An antibody Fv against a HicB-like antitoxin

We start with an antibody Fv seated on a bacterial HicB-like antitoxin, from a toxin-antitoxin system. Its heavy chain, VH, lies mainly along a target helix, while its light chain, VL, covers the neighboring strands and loop. All structures and binding effects here are computed, not measured.

The target: MVYKVALFASEEGYSVQVPGLPGCCSQGATEAEALDNIADAIREYLEVAAELAEEAQAELREVEVEA

The starting Fv: VH: EVHLVESGGALVKPGGSLKLSCAASGFTFSKRSMSWVRQTPDKRLEWVATISRRGSRIYYPDSVKGQFTISRDNAKNTLYLQMSSLKSEDTAMYYCSIDFFGLFVYWGQGTSVTVSS VL: DVLMTQTPLSLPVSLGDQASISCKSSQSLLEKFVNTVYEWYLQKPGQSPKLLVYKLLDLLSGVPDRFSGSGSGTDFTLKISRVEAEDLGTYYCFQAILFLLAFGGGTKLEIK

Backbone model:
Amino acid sequence: MVYKVALFASEEGYSVQVPGLPGCCSQGATEAEALDNIADAIREYLEVAAELAEEAQAELREVEVEA
Amino acid sequence: EVHLVESGGALVKPGGSLKLSCAASGFTFSKRSMSWVRQTPDKRLEWVATISRRGSRIYYPDSVKGQFTISRDNAKNTLYLQMSSLKSEDTAMYYCSIDFFGLFVYWGQGTSVTVSS
Amino acid sequence: DVLMTQTPLSLPVSLGDQASISCKSSQSLLEKFVNTVYEWYLQKPGQSPKLLVYKLLDLLSGVPDRFSGSGSGTDFTLKISRVEAEDLGTYYCFQAILFLLAFGGGTKLEIK
């Protein structure tokens, strides 16, 4: 699965946000570090968001999405 | 059932150091990000640190950056907060919390830190 | 830094009243073009805060449907359609985006 992410450069390094995943963000001193960190953040975000949805009594389903 | 038990709060003098602990049970600790949030005597809440499930992502507000260090031991299901150069404005009840990207899902009962001469 | 302005600071009510609590951030989260997250916490006397509302899920499991949260951009509102005694306490709003993490100052919901 490939995600598009928004990268922002600053004097302090890089920050990354994920369009469509509210609150999912990371940072790093280099672009490569920031991208590795957001990949880790996305995996955690999706796993925990699914758990939270089940706790809120949602029923989970899987849908395949073609690009 | 989720249980988070903070400990290590004390009365300390300005400039002192203190290490807080949070013992976690009732969930898979190694799969969850964790945070520390403090409540000052005027009842304001302030986020002070976050650590990701593997410890690879760590965040602090500017107000405590360089002063506080969050860490975790996944083998012991324990979260830590090392505080140094303590000031009177660090006086607060310190809570550990299960974190989901700024969402503080569960909170412990807190441990009290007082910084006073 | 983000300032979260929460109003009112004290909200005296009678049981059964409707209640509305407002929170406003000094910085629009829409300026970051990423969907924003707003949250509400309730702290009852003598207890730690507890999460009440999360935008993605609207309400957590076990929260009565008389609570509703809404808002976008800089303005967020929590409404209680019919206040019960168990709803009394201090409500805090919170937002988190790009490490701009701030709680509102709190609203104490109390009996007149």

Numbering runs sequentially along each chain, not by an antibody scheme. VH R53, R54 and R57 form salt bridges with the helix's acidic residues, among them target D40, E44 and E47. VH F101 fits between helix and loop, and VL F99 rests on a strand. Each round mutates the best design so far, which we call the reference.

Round one combines VH R57I with VL T36W, L98Y and F99S, and ranks far lower. The model cannot place this variant reliably. VH R57 was bridging target D40 and E44, which isoleucine cannot do, and serine lacks the ring that VL F99 laid on target C25, S26 and Q27. Either loss could matter.

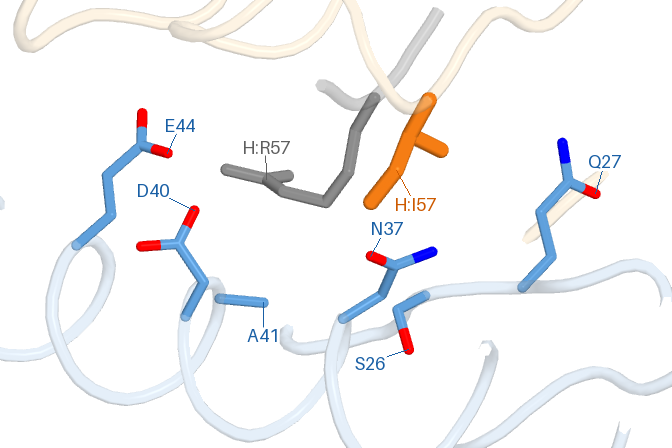
VH R57I near target N37, D40, A41 and E44, with the old side chain gray, the new one orange and the target blue. These views use one predicted model apiece and draw its polar contacts as dashes; the text counts only contacts that most of the models share.

Round two tries VL L59F and L98V, and the modelled interaction is essentially unchanged. VL F59 settles against target A53, while the shorter VL V98 gives up packing on target Q17 and only grazes S15 and C25. The effects may be small or may cancel. We keep the starting design.

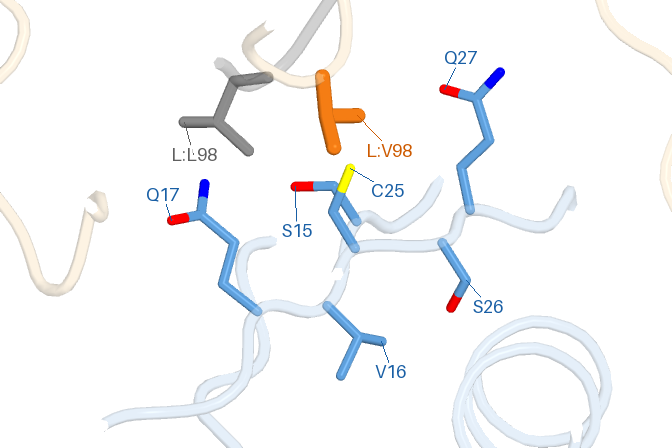
VL L98V near target S15, Q17 and C25.

Round three brings VH K31H and G102H with VL N35D and L98M, and is predicted to stabilize the complex. Where leucine lay against target Q17, the flexible VL M98 also reaches S15 and C25. VL D35 stays on target P22, VH H31 skims the helix, and VH H102 finds no lasting partner. Elsewhere, VH S56 gains a hydrogen bond to target D40 and VH S33 loses its backbone bond to E44. The methionine is a plausible contributor, but is not tested alone. This becomes the reference.

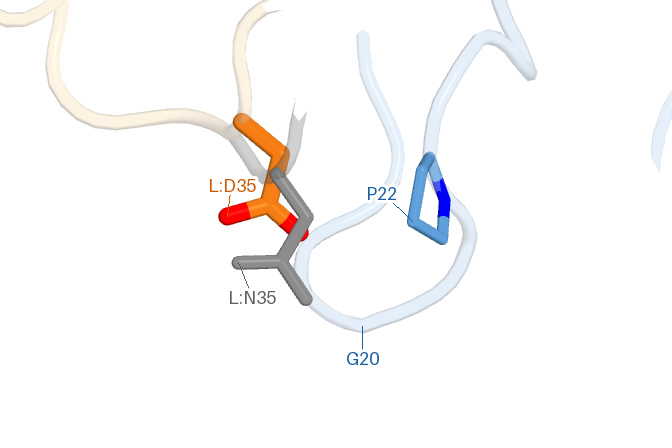
VL N35D beside target G20 and P22.

In round four, VH R54K with VL V34D and D58I gives a poorer predicted binder. Lysine keeps the salt bridge to target D40, and VL position 58 is out of contact either way. VL D34, however, loses valine's packing on target P19, perhaps because a carboxylate suits a proline ring poorly. The bond from VH S56 to target D40 also goes, and new contacts by VH R32 and S33 do not rescue the variant.

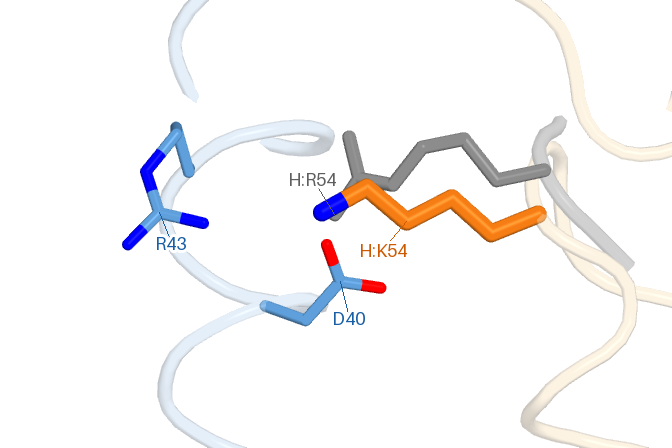
VH R54K near target D40 and R43.

Round five, VH H31F and R32E, is expected to hurt badly. No dependable pose emerges, so we reason from the reference, where VH R32 lies against target V48. Glutamate would put a negative charge near target E51, on an already acidic helix, though the phenylalanine may share the blame.

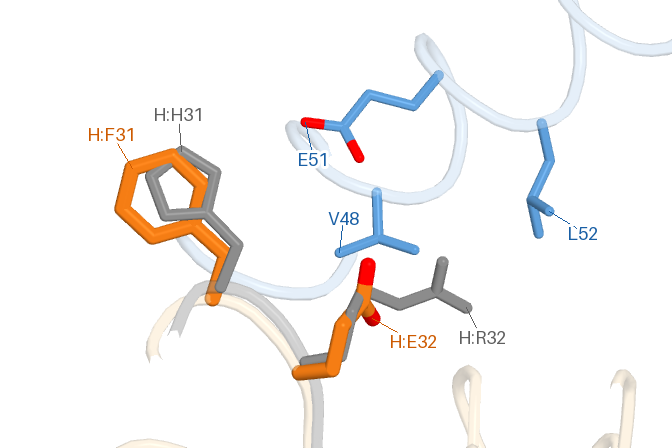
VH R32E and H31F near target V48, E51 and L52, with the variant laid onto the earlier design's pose.

Round six makes VH R32M and F101Y with VL L56I and S61L. The modelled interaction gets much weaker, and the docking is uncertain. Methionine could cover target V48 but carries no charge. Tyrosine adds a hydroxyl where VH F101 nestles among target G23, C24, A41, E44 and Y45, possibly with no room to spare.

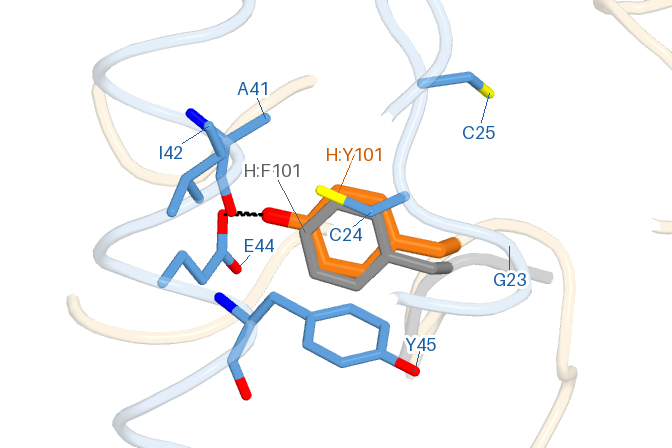
VH F101Y among target G23, C24, A41, E44 and Y45.

For round seven we have VH R32K and Y59W, which rank much lower, with no trustworthy complex to inspect. Lysine preserves the charge beside target V48, but not arginine's reach or flat guanidinium group. Either that shape matters, or tryptophan is too bulky where VH Y59 met target Q27, or both.

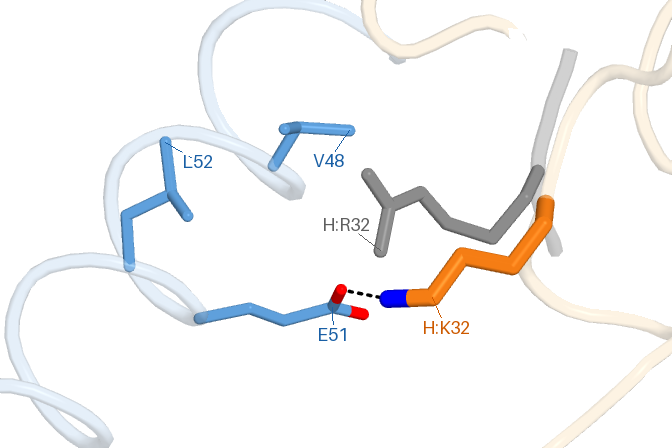
VH R32K near target V48, E51 and L52.

Round eight pairs VH F101Y with VL V37S and is predicted to destabilize the complex severely. Again the placement is unresolved. A second setback with tyrosine strengthens the suspicion about its hydroxyl, but serine also removes the nonpolar side chain that VL V37 held against target P22.

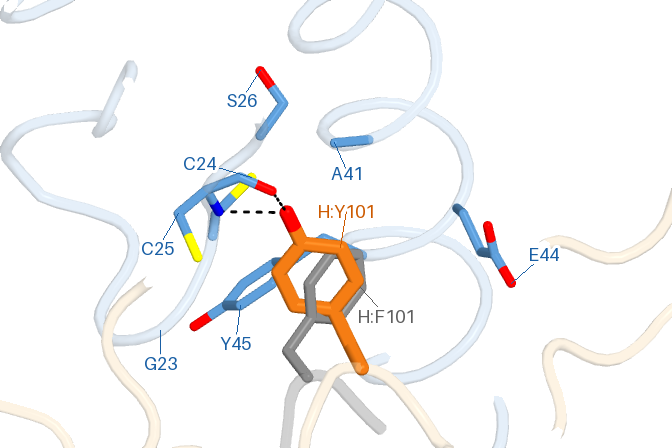
VH F101Y near target G23, C24, A41 and Y45.

Round nine, with VH R32W and S33T plus VL D35P and L59F, yields a far poorer predicted binder whose orientation is unclear. Tryptophan puts uncharged bulk by target V48, threonine may crowd the hydrogen bond from VH S33 to target E44, and proline constrains the loop facing target P22. VL L59F, tolerated earlier, is the least likely culprit.

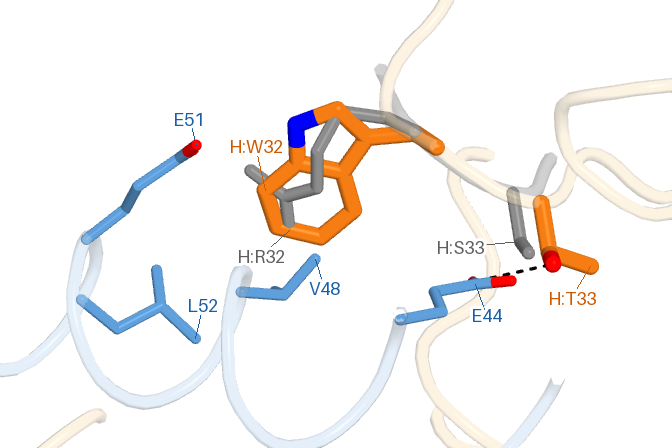
VH R32W and S33T near target E44, V48, E51 and L52.

In round ten, VH F100I joins VL V34Y and F99Y, and the ranking drops steeply. All three positions were packing on the target: VH F100 on Y45, V48, A49 and L52, VL V34 on P19, and VL F99 on C25 through Q27. The replacements look modest apart from the much larger ring at VL 34, but without a credible pose we cannot assign a cause.

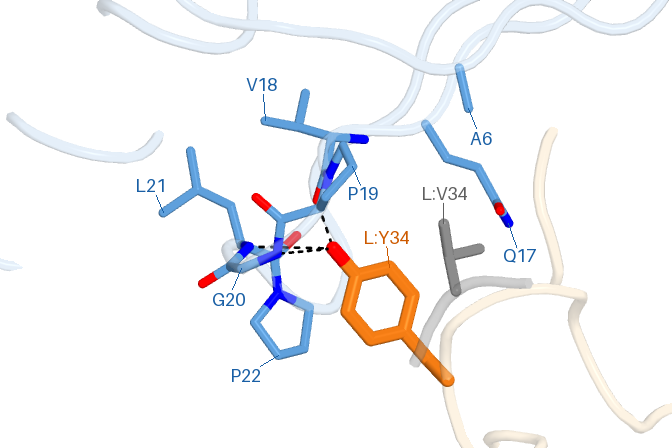
VL V34Y near target Q17, P19 and P22.

Round eleven introduces VH S33G with VL F33Y and L56V, and the modelled interaction gets stronger. VL F33 had no lasting contact in the reference, whereas tyrosine packs on target F8 and Q17. VL M98 now reaches F8 too, and VH R32 forms salt bridges with target E51 and E55. These gains seem to outweigh the hydrogen bond to target E44 that glycine gives up and valine's looser touch on P22. We carry all three mutations forward.

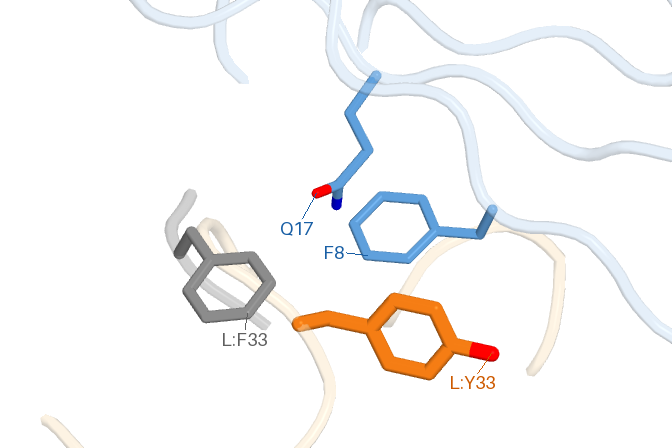
VL F33Y beside target F8 and Q17, with the old binder laid onto the new pose.

Round twelve tests VH F101N with VL V37L and L60I, which together are expected to hurt greatly. The model finds no convincing arrangement. Since the two VL positions had little or no contact, suspicion falls on the small, polar asparagine, which cannot fill the space VH F101 occupied between target G23 and Y45.

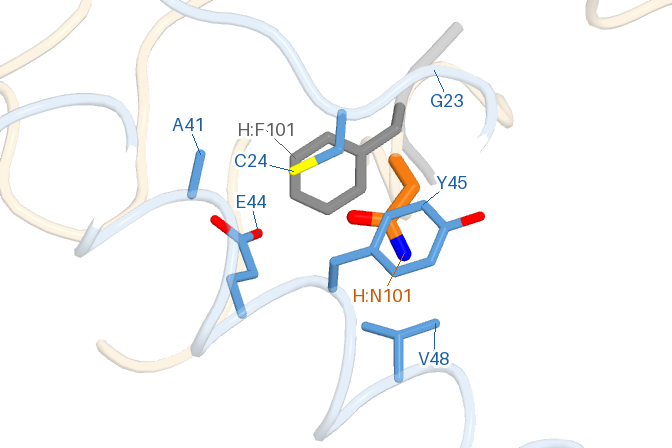
VH F101N among target G23, C24, A41, E44 and Y45.

Round thirteen combines VH R57Q and F101A with VL V34I and F99E. It ranks far below the reference, with no settled binding mode. Glutamine cannot form salt bridges to target D40 and E44, alanine leaves the site by target Y45 largely empty, and glutamate replaces a ring on the strand with a charge. Any of these might suffice.

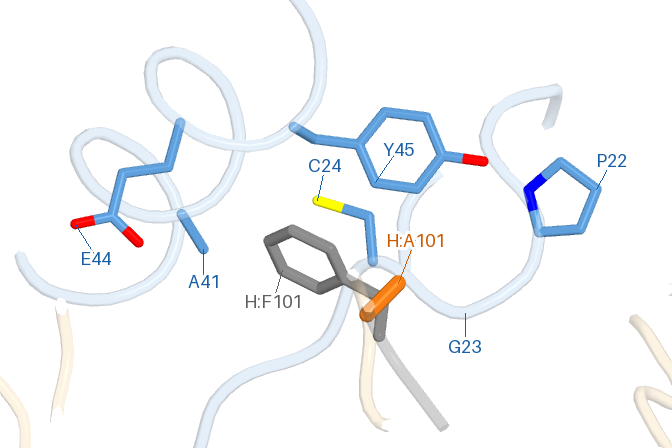
VH F101A near target G23, A41, E44 and Y45.

Round fourteen makes VH F100N and VL L60A, and gives a better predicted binder. Asparagine merely brushes target V48 and L52, where phenylalanine packed broadly, and VL 60 touches nothing steadily before or after. VH H31 now packs on target E51, while VH R32 loses its bridges to E51 and E55. These contacts do not readily explain the gain, but they suggest that the ring at VH 100 is dispensable. This is our new reference.

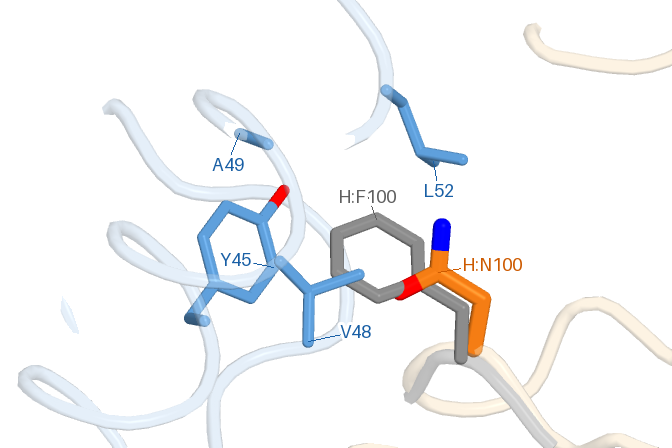
VH F100N near target Y45, V48, A49 and L52.

Round fifteen, VH N100L and F101V with VL Y33N and F99Y, is predicted to destabilize the complex heavily, leaving its geometry in doubt. Valine is nonpolar but probably too short to span target G23, A41 and Y45, and VL N33 lacks the ring that covered target F8 and Q17. Leucine at VH 100 does not make up for the other changes.

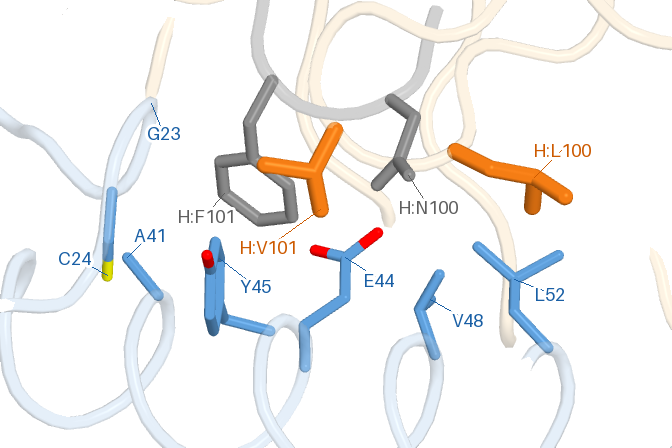
VH F101V and N100L near target G23, A41, Y45, V48 and L52.

Round sixteen tries VH S52G, R53F and Y59F with VL Y33F, and the modelled interaction becomes far weaker. Here we do have a pose. VH F53 keeps the backbone hydrogen bond to target E44 and packs on the helix, but arginine's salt bridges to E44 and E47 are gone. VH R57 also loses its bridge to target D40, and VL F33 lets go of target F8 and Q17. Extra packing apparently cannot replace these contacts.

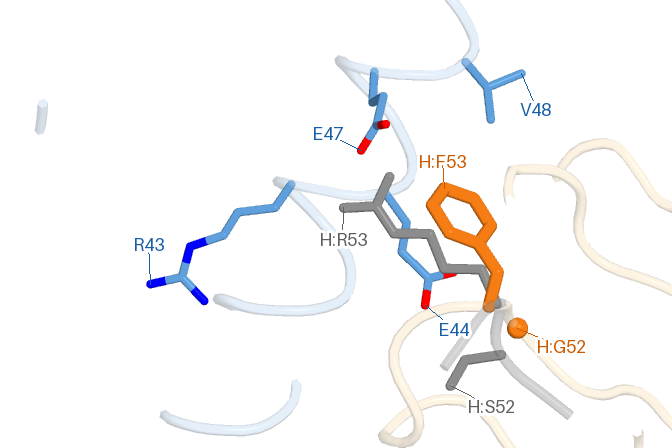
VH R53F and S52G near target R43, E44, E47 and V48.

The best design is therefore the one from round fourteen, ranked far above the start and modelled with a confident interface. It carries VH K31H, S33G, F100N and G102H, and VL F33Y, N35D, L56V, L60A and L98M.

Its sequence: VH: EVHLVESGGALVKPGGSLKLSCAASGFTFSHRGMSWVRQTPDKRLEWVATISRRGSRIYYPDSVKGQFTISRDNAKNTLYLQMSSLKSEDTAMYYCSIDNFHLFVYWGQGTSVTVSS VL: DVLMTQTPLSLPVSLGDQASISCKSSQSLLEKYVDTVYEWYLQKPGQSPKLLVYKVLDLASGVPDRFSGSGSGTDFTLKISRVEAEDLGTYYCFQAIMFLLAFGGGTKLEIK

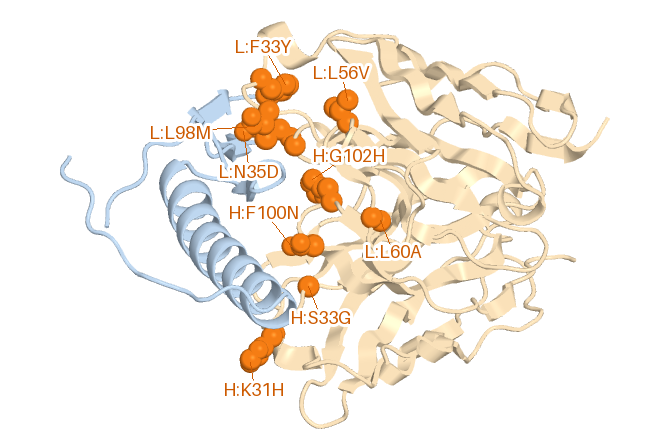
The whole final complex, with the target pale blue, the binder pale orange and the side chains that differ from the start as orange spheres.

So what does this target want? Because mutations always came in groups, the lessons are inferences. On the acidic helix, the predictions favor arginine at VH 53 and 57 to pair with target D40, E44 and E47, and at VH 32 to lie against V48. Hydrogen bonds from VH S56 to target D40 and VH H31 to E51 support them. Between helix and loop they favor phenylalanine at VH 101, with VH H102 alongside on target G23 and C25.

On the strands, they favor phenylalanine at VL 99, and tyrosine at VL 33 with methionine at VL 98 over target F8 and Q17. VL V34 packs on target P19, and both it and VL D35 make backbone-mediated hydrogen bonds to Q17. VH 33 and 100 can take smaller residues. The predictions advise against removing those arginines, adding acid opposite the helix, or altering VH F101 or VL F99: every variant that did so ranked far lower, even those with a swap as mild as phenylalanine to tyrosine.